Substitutions in a minibinder against a bacterial RidA family protein

A lone tyrosine at the end of a helix marks the site on the target, a bacterial RidA family protein. Around it lie threonines, glutamates and a proline-bearing loop. All structures and binding outcomes here are predictions from modeled complexes, not measurements.

Target sequence: MSKQQIIAKNGPKPGGAYSPGLRVGDFIFVSGQTPTDPATGKIVGETIEEQTTQTIENLKAILEAGGATLADVVKVSAHLTDLSLFQRYNQVYATYFPDPKPTRTTVGSQLLGFMVEIDAIAYVGKE

Starting minibinder, 71 residues: QSIEEEIEETIHMIAFAFKQLARTLNELAEELKSGDPNERRARDLIQQIENVMKRIASLFAELRELIKKLQ

Predicted complex (target, then binder):
Amino acid sequence: MSKQQIIAKNGPKPGGAYSPGLRVGDFIFVSGQTPTDPATGKIVGETIEEQTTQTIENLKAILEAGGATLADVVKVSAHLTDLSLFQRYNQVYATYFPDPKPTRTTVGSQLLGFMVEIDAIAYVGKE
Amino acid sequence: QSIEEEIEETIHMIAFAFKQLARTLNELAEELKSGDPNERRARDLIQQIENVMKRIASLFAELRELIKKLQ
Repeated sequence: MSKQQIIAKNGPKPGGAYSPGLRVGDFIFVSGQTPTDPATGKIVGETIEEQTTQTIENLKAILEAGGATLADVVKVSAHLTDLSLFQRYNQVYATYFPDPKPTRTTVGSQLLGFMVEIDAIAYVGKE
Repeated sequence: QSIEEEIEETIHMIAFAFKQLARTLNELAEELKSGDPNERRARDLIQQIENVMKRIASLFAELRELIKKLQ
């Protein structure tokens, strides 16, 4: 299987030695998204709610450029700088993912000037 | 954290949820305006809108309880 790069026209751009998204067969892999405004390159918001929203909107933009939606996500990895923020992050997260929810791991991590980073795997195969 | 600070935070979260709602409604409108709308994407956007509306209602309930504590 070949790898097909996914870049959203009005979404996050490749910022280095990685692809924003890759399609491989029936799977789409989305690189860790940050709460960066794709138009300005700046971090959006000072709260975990603001940053989670922008981060998931960035995931969504890449998925949509690959022909998928958040409903196709089967795995989420989330990184928070402070796990005490989990409940507030989760309240926003829960508005985005329809049932059945993706599998998920959330961990504490050092991050580069923002509070949340999220990656995802989507399955787009027909059953 | 004071009651006044909790109220201010809750109001900001409500305002943010309304911005999320407006964004998602615009996405739905764009999908339905396209020449070949994707029914599954439209259904998923409607579900997201409903989830945001539930969160807004929950935040207003929280705000109401916080306001009682000003007494």

Each candidate carries substitutions in the binder and is compared with the baseline, the best design so far. The first baseline is the starting design, which has no reliable modeled position on the target.

In the presence of Asn51Thr and Val52Tyr, both in helix 2, predicted binding is diminished. Neither this candidate nor the baseline docks convincingly, so contacts cannot explain the decline, and the pair is dropped.

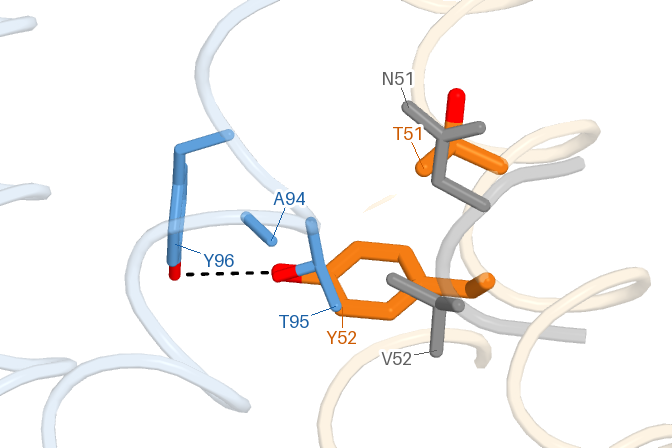
Asn51Thr and Val52Tyr near target Ala94, Thr95 and Tyr96, with old side chains gray, new ones orange and target residues blue. Each close-up shows one of several predicted models, with close polar atoms joined by dashes; the discussion ignores those that don't recur across predictions.

For Gln48Asp in helix 2, computed affinity is reduced versus the baseline. The side chain becomes shorter and negatively charged, but its partners are unknown because the binder's placement remains uncertain. The baseline stands.

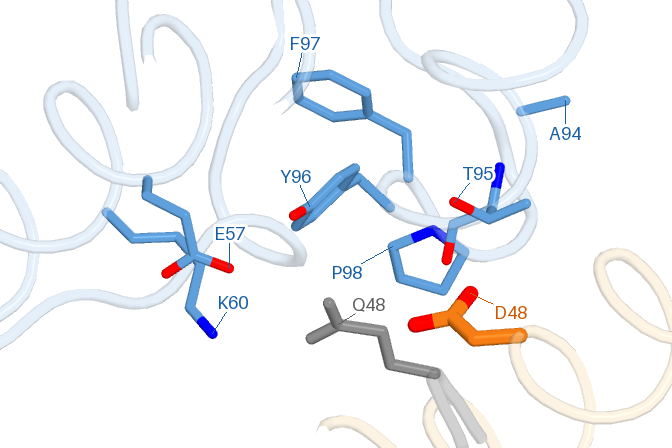
Gln48Asp with target Glu57, Lys60 and Tyr96.

Combining Gln20Leu in helix 1 with Gln48Asn pushes predicted binding downward. One amide becomes a hydrocarbon and the other shortens. With no dependable complex, neither can be singled out, and both are discarded.

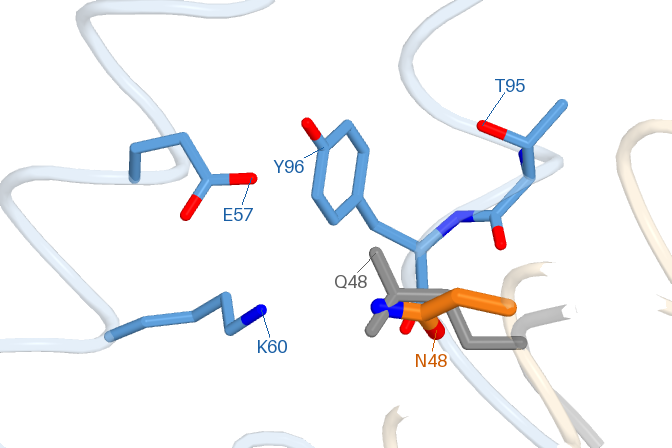
Gln48Asn with target Lys60, Thr95 and Tyr96.

Modeled affinity after Gln48Asn and Arg55Leu stands about level with that of the baseline. Shortening the amide and removing a positive charge from helix 2 still yields no settled binding mode, and the starting design stays.

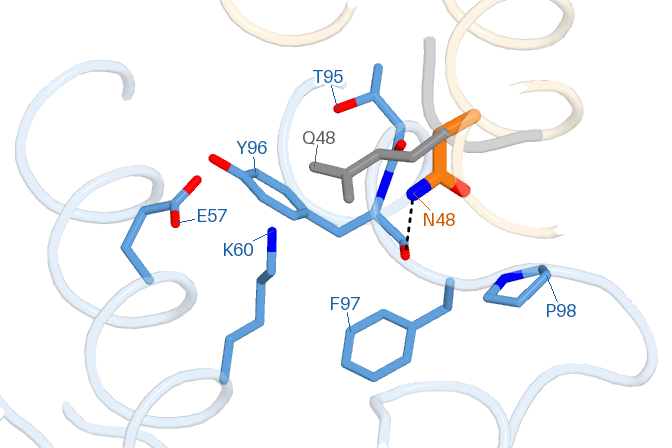
Gln48Asn beside target Tyr96, Phe97 and Pro98.

In the candidate with His12Tyr and Arg41Lys, predicted recognition of the target is improved, and a well-defined complex emerges. On helix 1, binder Tyr12 hydrogen bonds to target Thr47 and rests against Thr47 and Glu49. On helix 2, binder Lys41 lies along target Glu64 and forms a salt bridge with it. A longer, hydroxyl-tipped ring and a flexible amine plausibly suit these polar partners, though their contributions are not separated. Both enter the baseline.

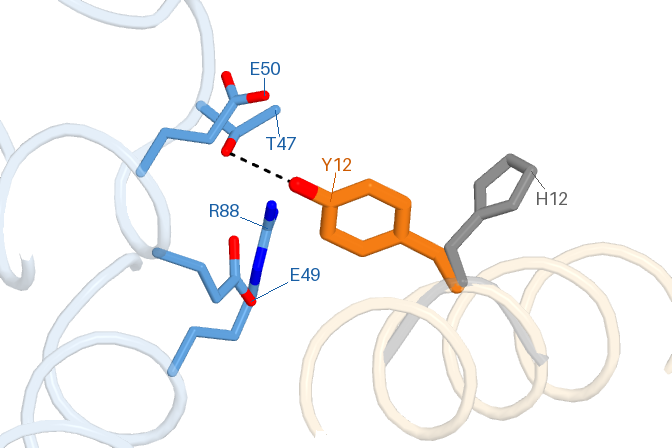
His12Tyr with target Thr47, Glu49 and Glu50.

Checked computationally, Tyr12Arg with Arg23Phe looks like a downgrade. In the baseline, binder Arg23 on helix 1 forms a salt bridge with target Glu57 and a hydrogen bond with target Tyr96. Phenylalanine can supply neither, and the ring against target Thr47 is removed as well. The placement becomes uncertain, and the pair is rejected.

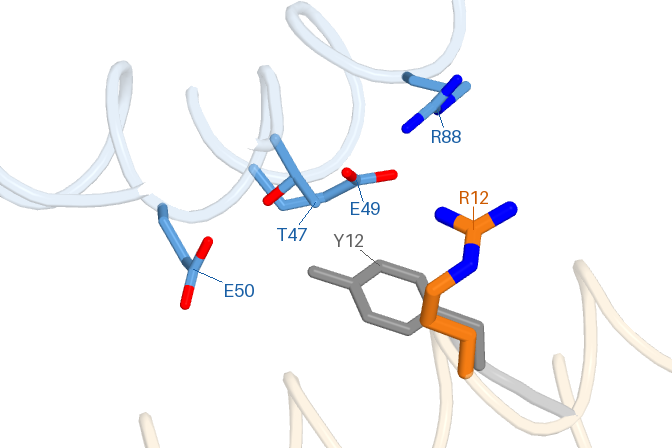
Tyr12Arg with target Thr47, Glu49 and Arg88.

With Arg23Trp and Gln48Tyr present, modeled binding appears greatly diminished. Large rings replace the arginine that pairs with target Glu57 and the glutamine that leans on target Tyr96, and no clear docking survives. Lost charge pairing, added bulk or both may be responsible. Neither substitution is kept.

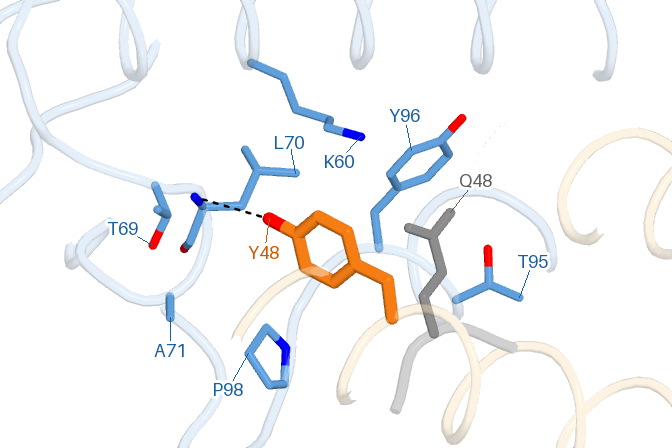
Gln48Tyr with target Lys60, Thr69 and Tyr96.

For Arg23Val with Arg55Met, predicted affinity is roughly retained. Binder Val23 makes no lasting target contact. Binder Arg55 touches target Gln91 and hydrogen bonds to its backbone, whereas methionine lies across Gln91 and Thr95. Binder Met13 gains contact with target Glu49 and Gln91, and binder Gln20 shifts its hydrogen bond from target Thr95 to Tyr96. The new packing may offset the lost salt bridge, but the baseline is unchanged.

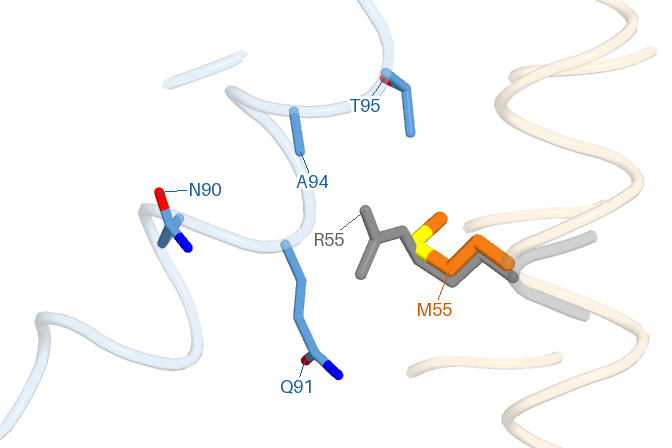
Arg55Met with target Gln91, Ala94 and Thr95.

On its own, Arg55Leu pushes computed binding upward. Leucine gives up the backbone hydrogen bond but sits against both target Gln91 and Thr95, while binder Met13 reaches target Glu49. This suggests that covering the carbon atoms of these polar side chains is worth more than the lost bond. Leu55 is carried forward.

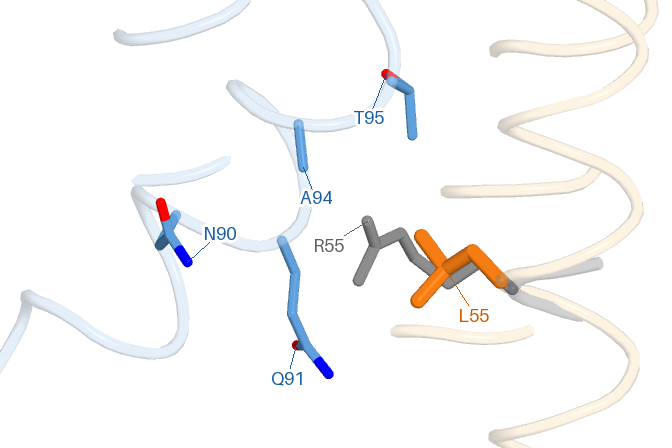
Arg55Leu with target Gln91, Ala94 and Thr95.

Expected affinity after Tyr12Gln and Asn51Trp stands far below that of the baseline. Tryptophan extends the asparagine's contact with target Thr95 to Phe97 and Pro98, and binder Gln20 gains a hydrogen bond to target Thr53. However, binder Gln12 loses hold of target Thr47 and Glu49, and binder Leu55 leaves Thr95. The losses apparently outweigh the gains, and the candidate is set aside.

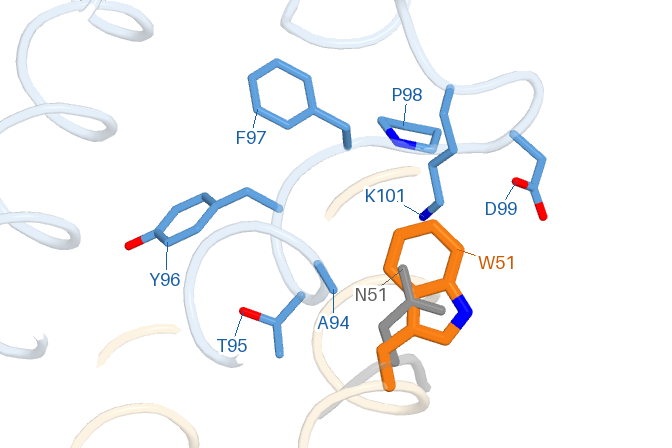
Asn51Trp with target Thr95, Phe97 and Pro98.

In the Phe16Thr candidate, predicted recognition is much poorer than in the baseline. Binder Phe16 on helix 1 nestles against target Glu49, Glu50 and Val92. Threonine is probably too small to cover the valine and the glutamates' carbon stems, and the complex loses definition. Phenylalanine stays.

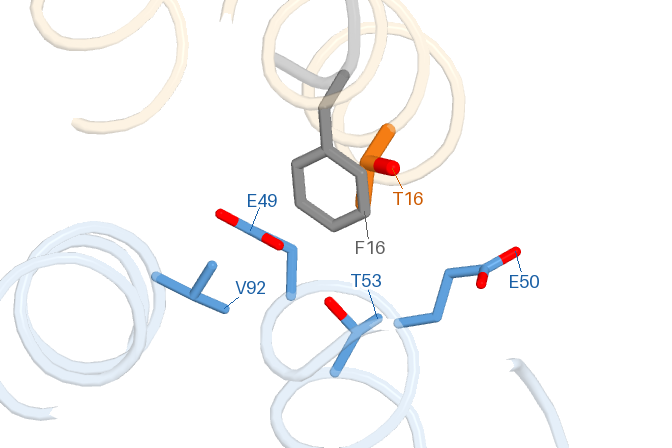
Phe16Thr with target Glu49, Glu50 and Val92.

Assessed in silico, Phe16Arg with Gln47Leu looks like a severe downgrade. Arginine might pair with the nearby target glutamates, yet no reliable complex results. Besides the ring, the binder loses helix 2 residue Gln47, which touches target Pro98 and hydrogen bonds to the backbone of target Asp99. Either loss could contribute, and both substitutions are dropped.

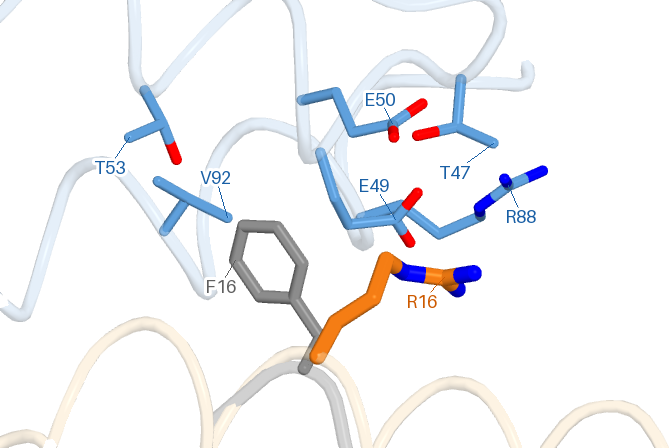
Phe16Arg with target Glu49, Glu50 and Val92.

In the presence of Gln48Asn alone, modeled binding appears weaker. Asparagine keeps the contact with target Tyr96 and adds a hydrogen bond to its backbone. Elsewhere, binder Asp44 loses its hydrogen bond to target Thr69, and binder Leu55 parts from target Thr95. The shorter amide may gain its bond at the cost of how helix 2 sits, and Gln48 is retained.

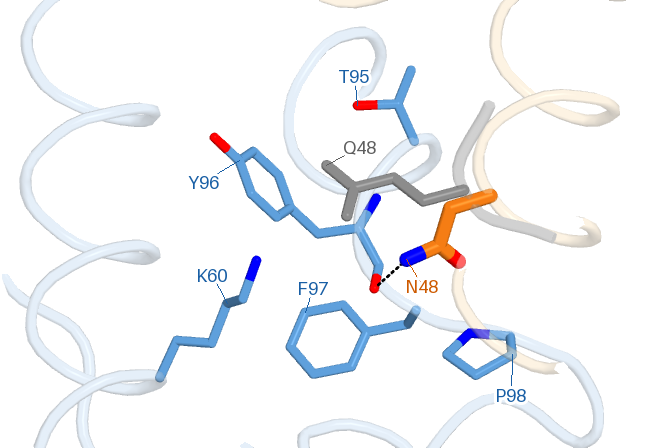
Gln48Asn with target Thr95, Tyr96 and Pro98.

For Asp44Val with Val52Ile, both in helix 2, predicted affinity is greatly improved over the baseline. Binder Val44 replaces the aspartate's hydrogen bond to target Thr69 with packing, and keeps the contact with target Pro98. Binder Ile52 meets target Thr95 as valine does, with one more carbon. Removing a charge beside the proline and filling more space at the threonine could each help. The pair joins the baseline.

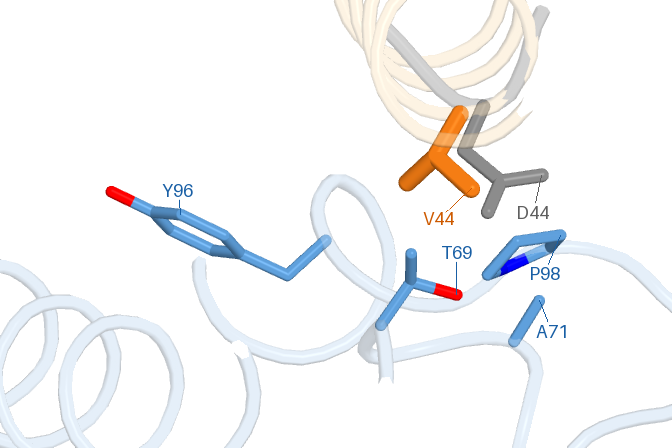
Asp44Val with target Thr69, Ala71 and Pro98.

Reverting with Lys41Arg leaves computed binding essentially where it is. Arginine preserves the packing and salt bridge with target Glu64, although it comes near the like charge of target Lys60. Lysine stays, but either cation seems adequate, which points to Tyr12 as the likelier source of their earlier joint gain.

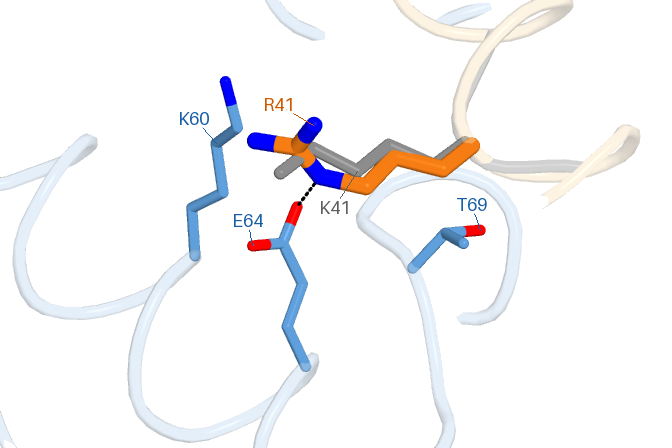
Lys41Arg with target Lys60, Glu64 and Thr69.

Predicted affinity after Ile52Asn and Leu55His stands below that of the baseline. Both new side chains still touch target Thr95, and histidine also keeps target Gln91. Binder Gln20 even gains hydrogen bonds to target Thr53 and Tyr96. The more polar replacements may cost more to strip of water while making the same contacts. Neither is adopted.

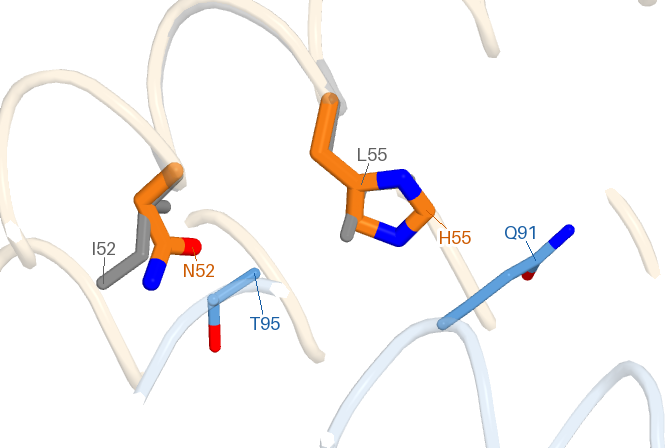
Leu55His and Ile52Asn with target Gln91 and Thr95.

In the candidate with Met13Ile and Ile52Leu, modeled recognition is about equal to that of the baseline. On helix 1, binder Met13 lies against target Glu49 and Gln91, whereas isoleucine only grazes them and Arg88. Binder Leu52 maintains contact with target Thr95, and binder Arg40 gains contact with target Thr69. These hydrophobic exchanges seem tolerated together, and the baseline holds.

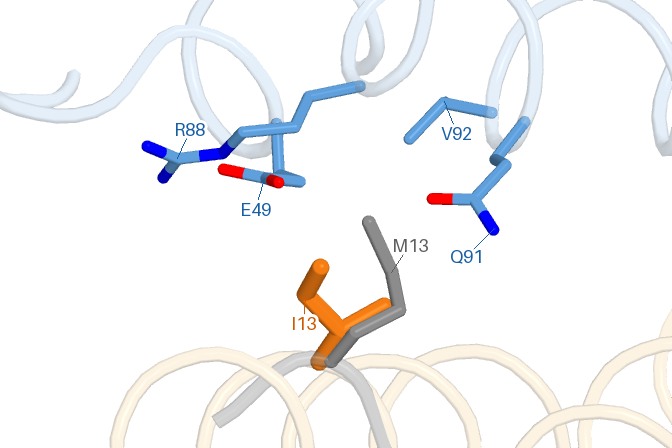
Met13Ile with target Glu49, Arg88 and Gln91.

Checked computationally, Leu55Ile looks like a step down. Isoleucine branches closer to the backbone and only brushes target Gln91 and Thr95, while binder Met13 loses target Glu49. Binder Arg40 gains contact with target Thr69 and binder Asn51 hydrogen bonds to the backbone of target Phe97, apparently without compensating. Shape seems to matter alongside hydrophobicity, and leucine remains.

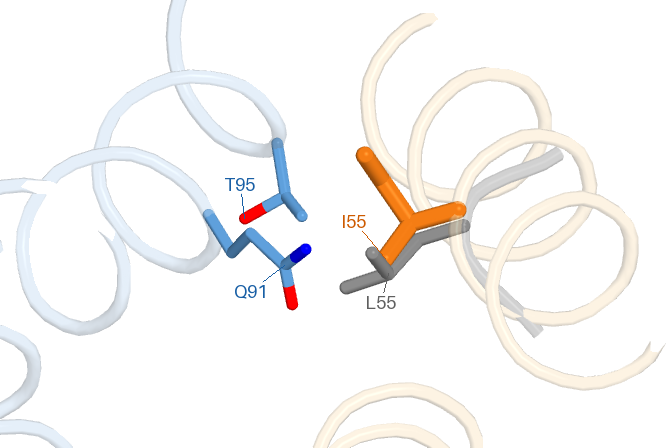
Leu55Ile with target Gln91 and Thr95.

With Tyr12His and Gln48Tyr present, predicted binding is sharply diminished. Binder Tyr48 keeps the contact with target Tyr96, hydrogen bonds to it and reaches Thr95, but binder Val44 separates from target Pro98. Binder His12 holds neither target Thr47 nor Glu49, perhaps for lack of reach. The added contacts seem unable to repay these losses, and the pair is rejected.

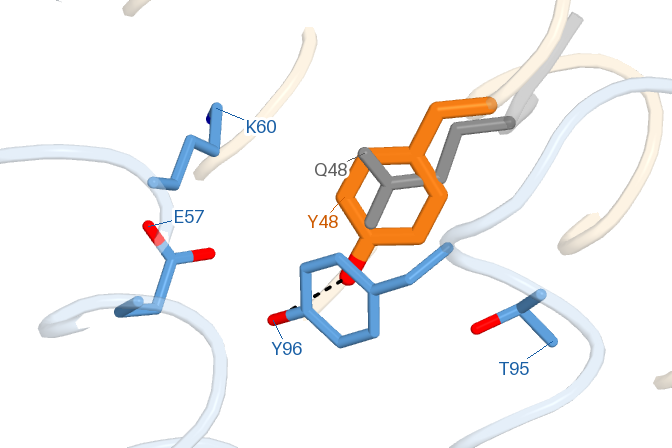
Gln48Tyr with target Glu57, Thr95 and Tyr96.

The best design overall carries His12Tyr, Arg41Lys, Asp44Val, Val52Ile and Arg55Leu. It is predicted to bind far better than the start, through a confidently modeled interface.

Final sequence: QSIEEEIEETIYMIAFAFKQLARTLNELAEELKSGDPNERKARVLIQQIENIMKLIASLFAELRELIKKLQ

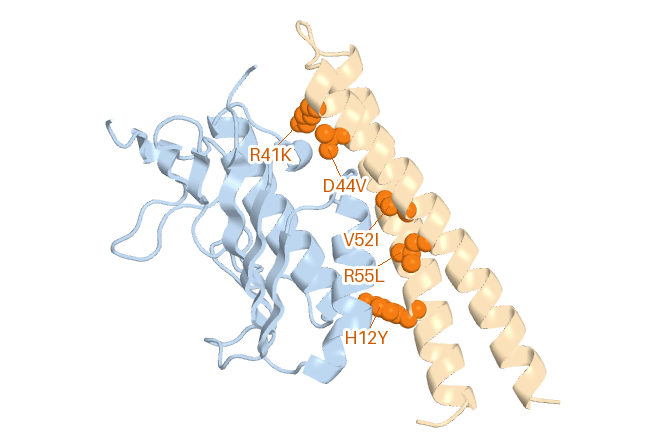
The final complex, with the target pale blue, the binder pale orange and side chains that differ from the start as orange spheres.

On binder helix 1, the predictions favor two aromatic residues: Tyr12, which hydrogen bonds to target Thr47, and Phe16, which covers target Glu49, Glu50 and Val92. Every candidate that replaces either fares worse, although only Phe16 is tested alone. On helix 2 they favor aliphatic side chains despite the polar surface: valine at 44 against target Thr69 and Pro98, isoleucine or possibly leucine at 52 against target Thr95, and leucine at 55 across target Gln91 and Thr95.

Among the binder's polar positions, the models favor glutamine at 48 against target Tyr96 and accept lysine or arginine at 41 opposite target Glu64. Further salt bridges join binder Glu27 to target Lys60 and binder Arg40 to target Asp72, though neither position is varied. The predictions argue against a shorter side chain at 48, isoleucine at 55, and polar residues at 52 and 55 together. Large rings at 23, 48, 51 and 52 also warrant caution, although they occur only in paired substitutions.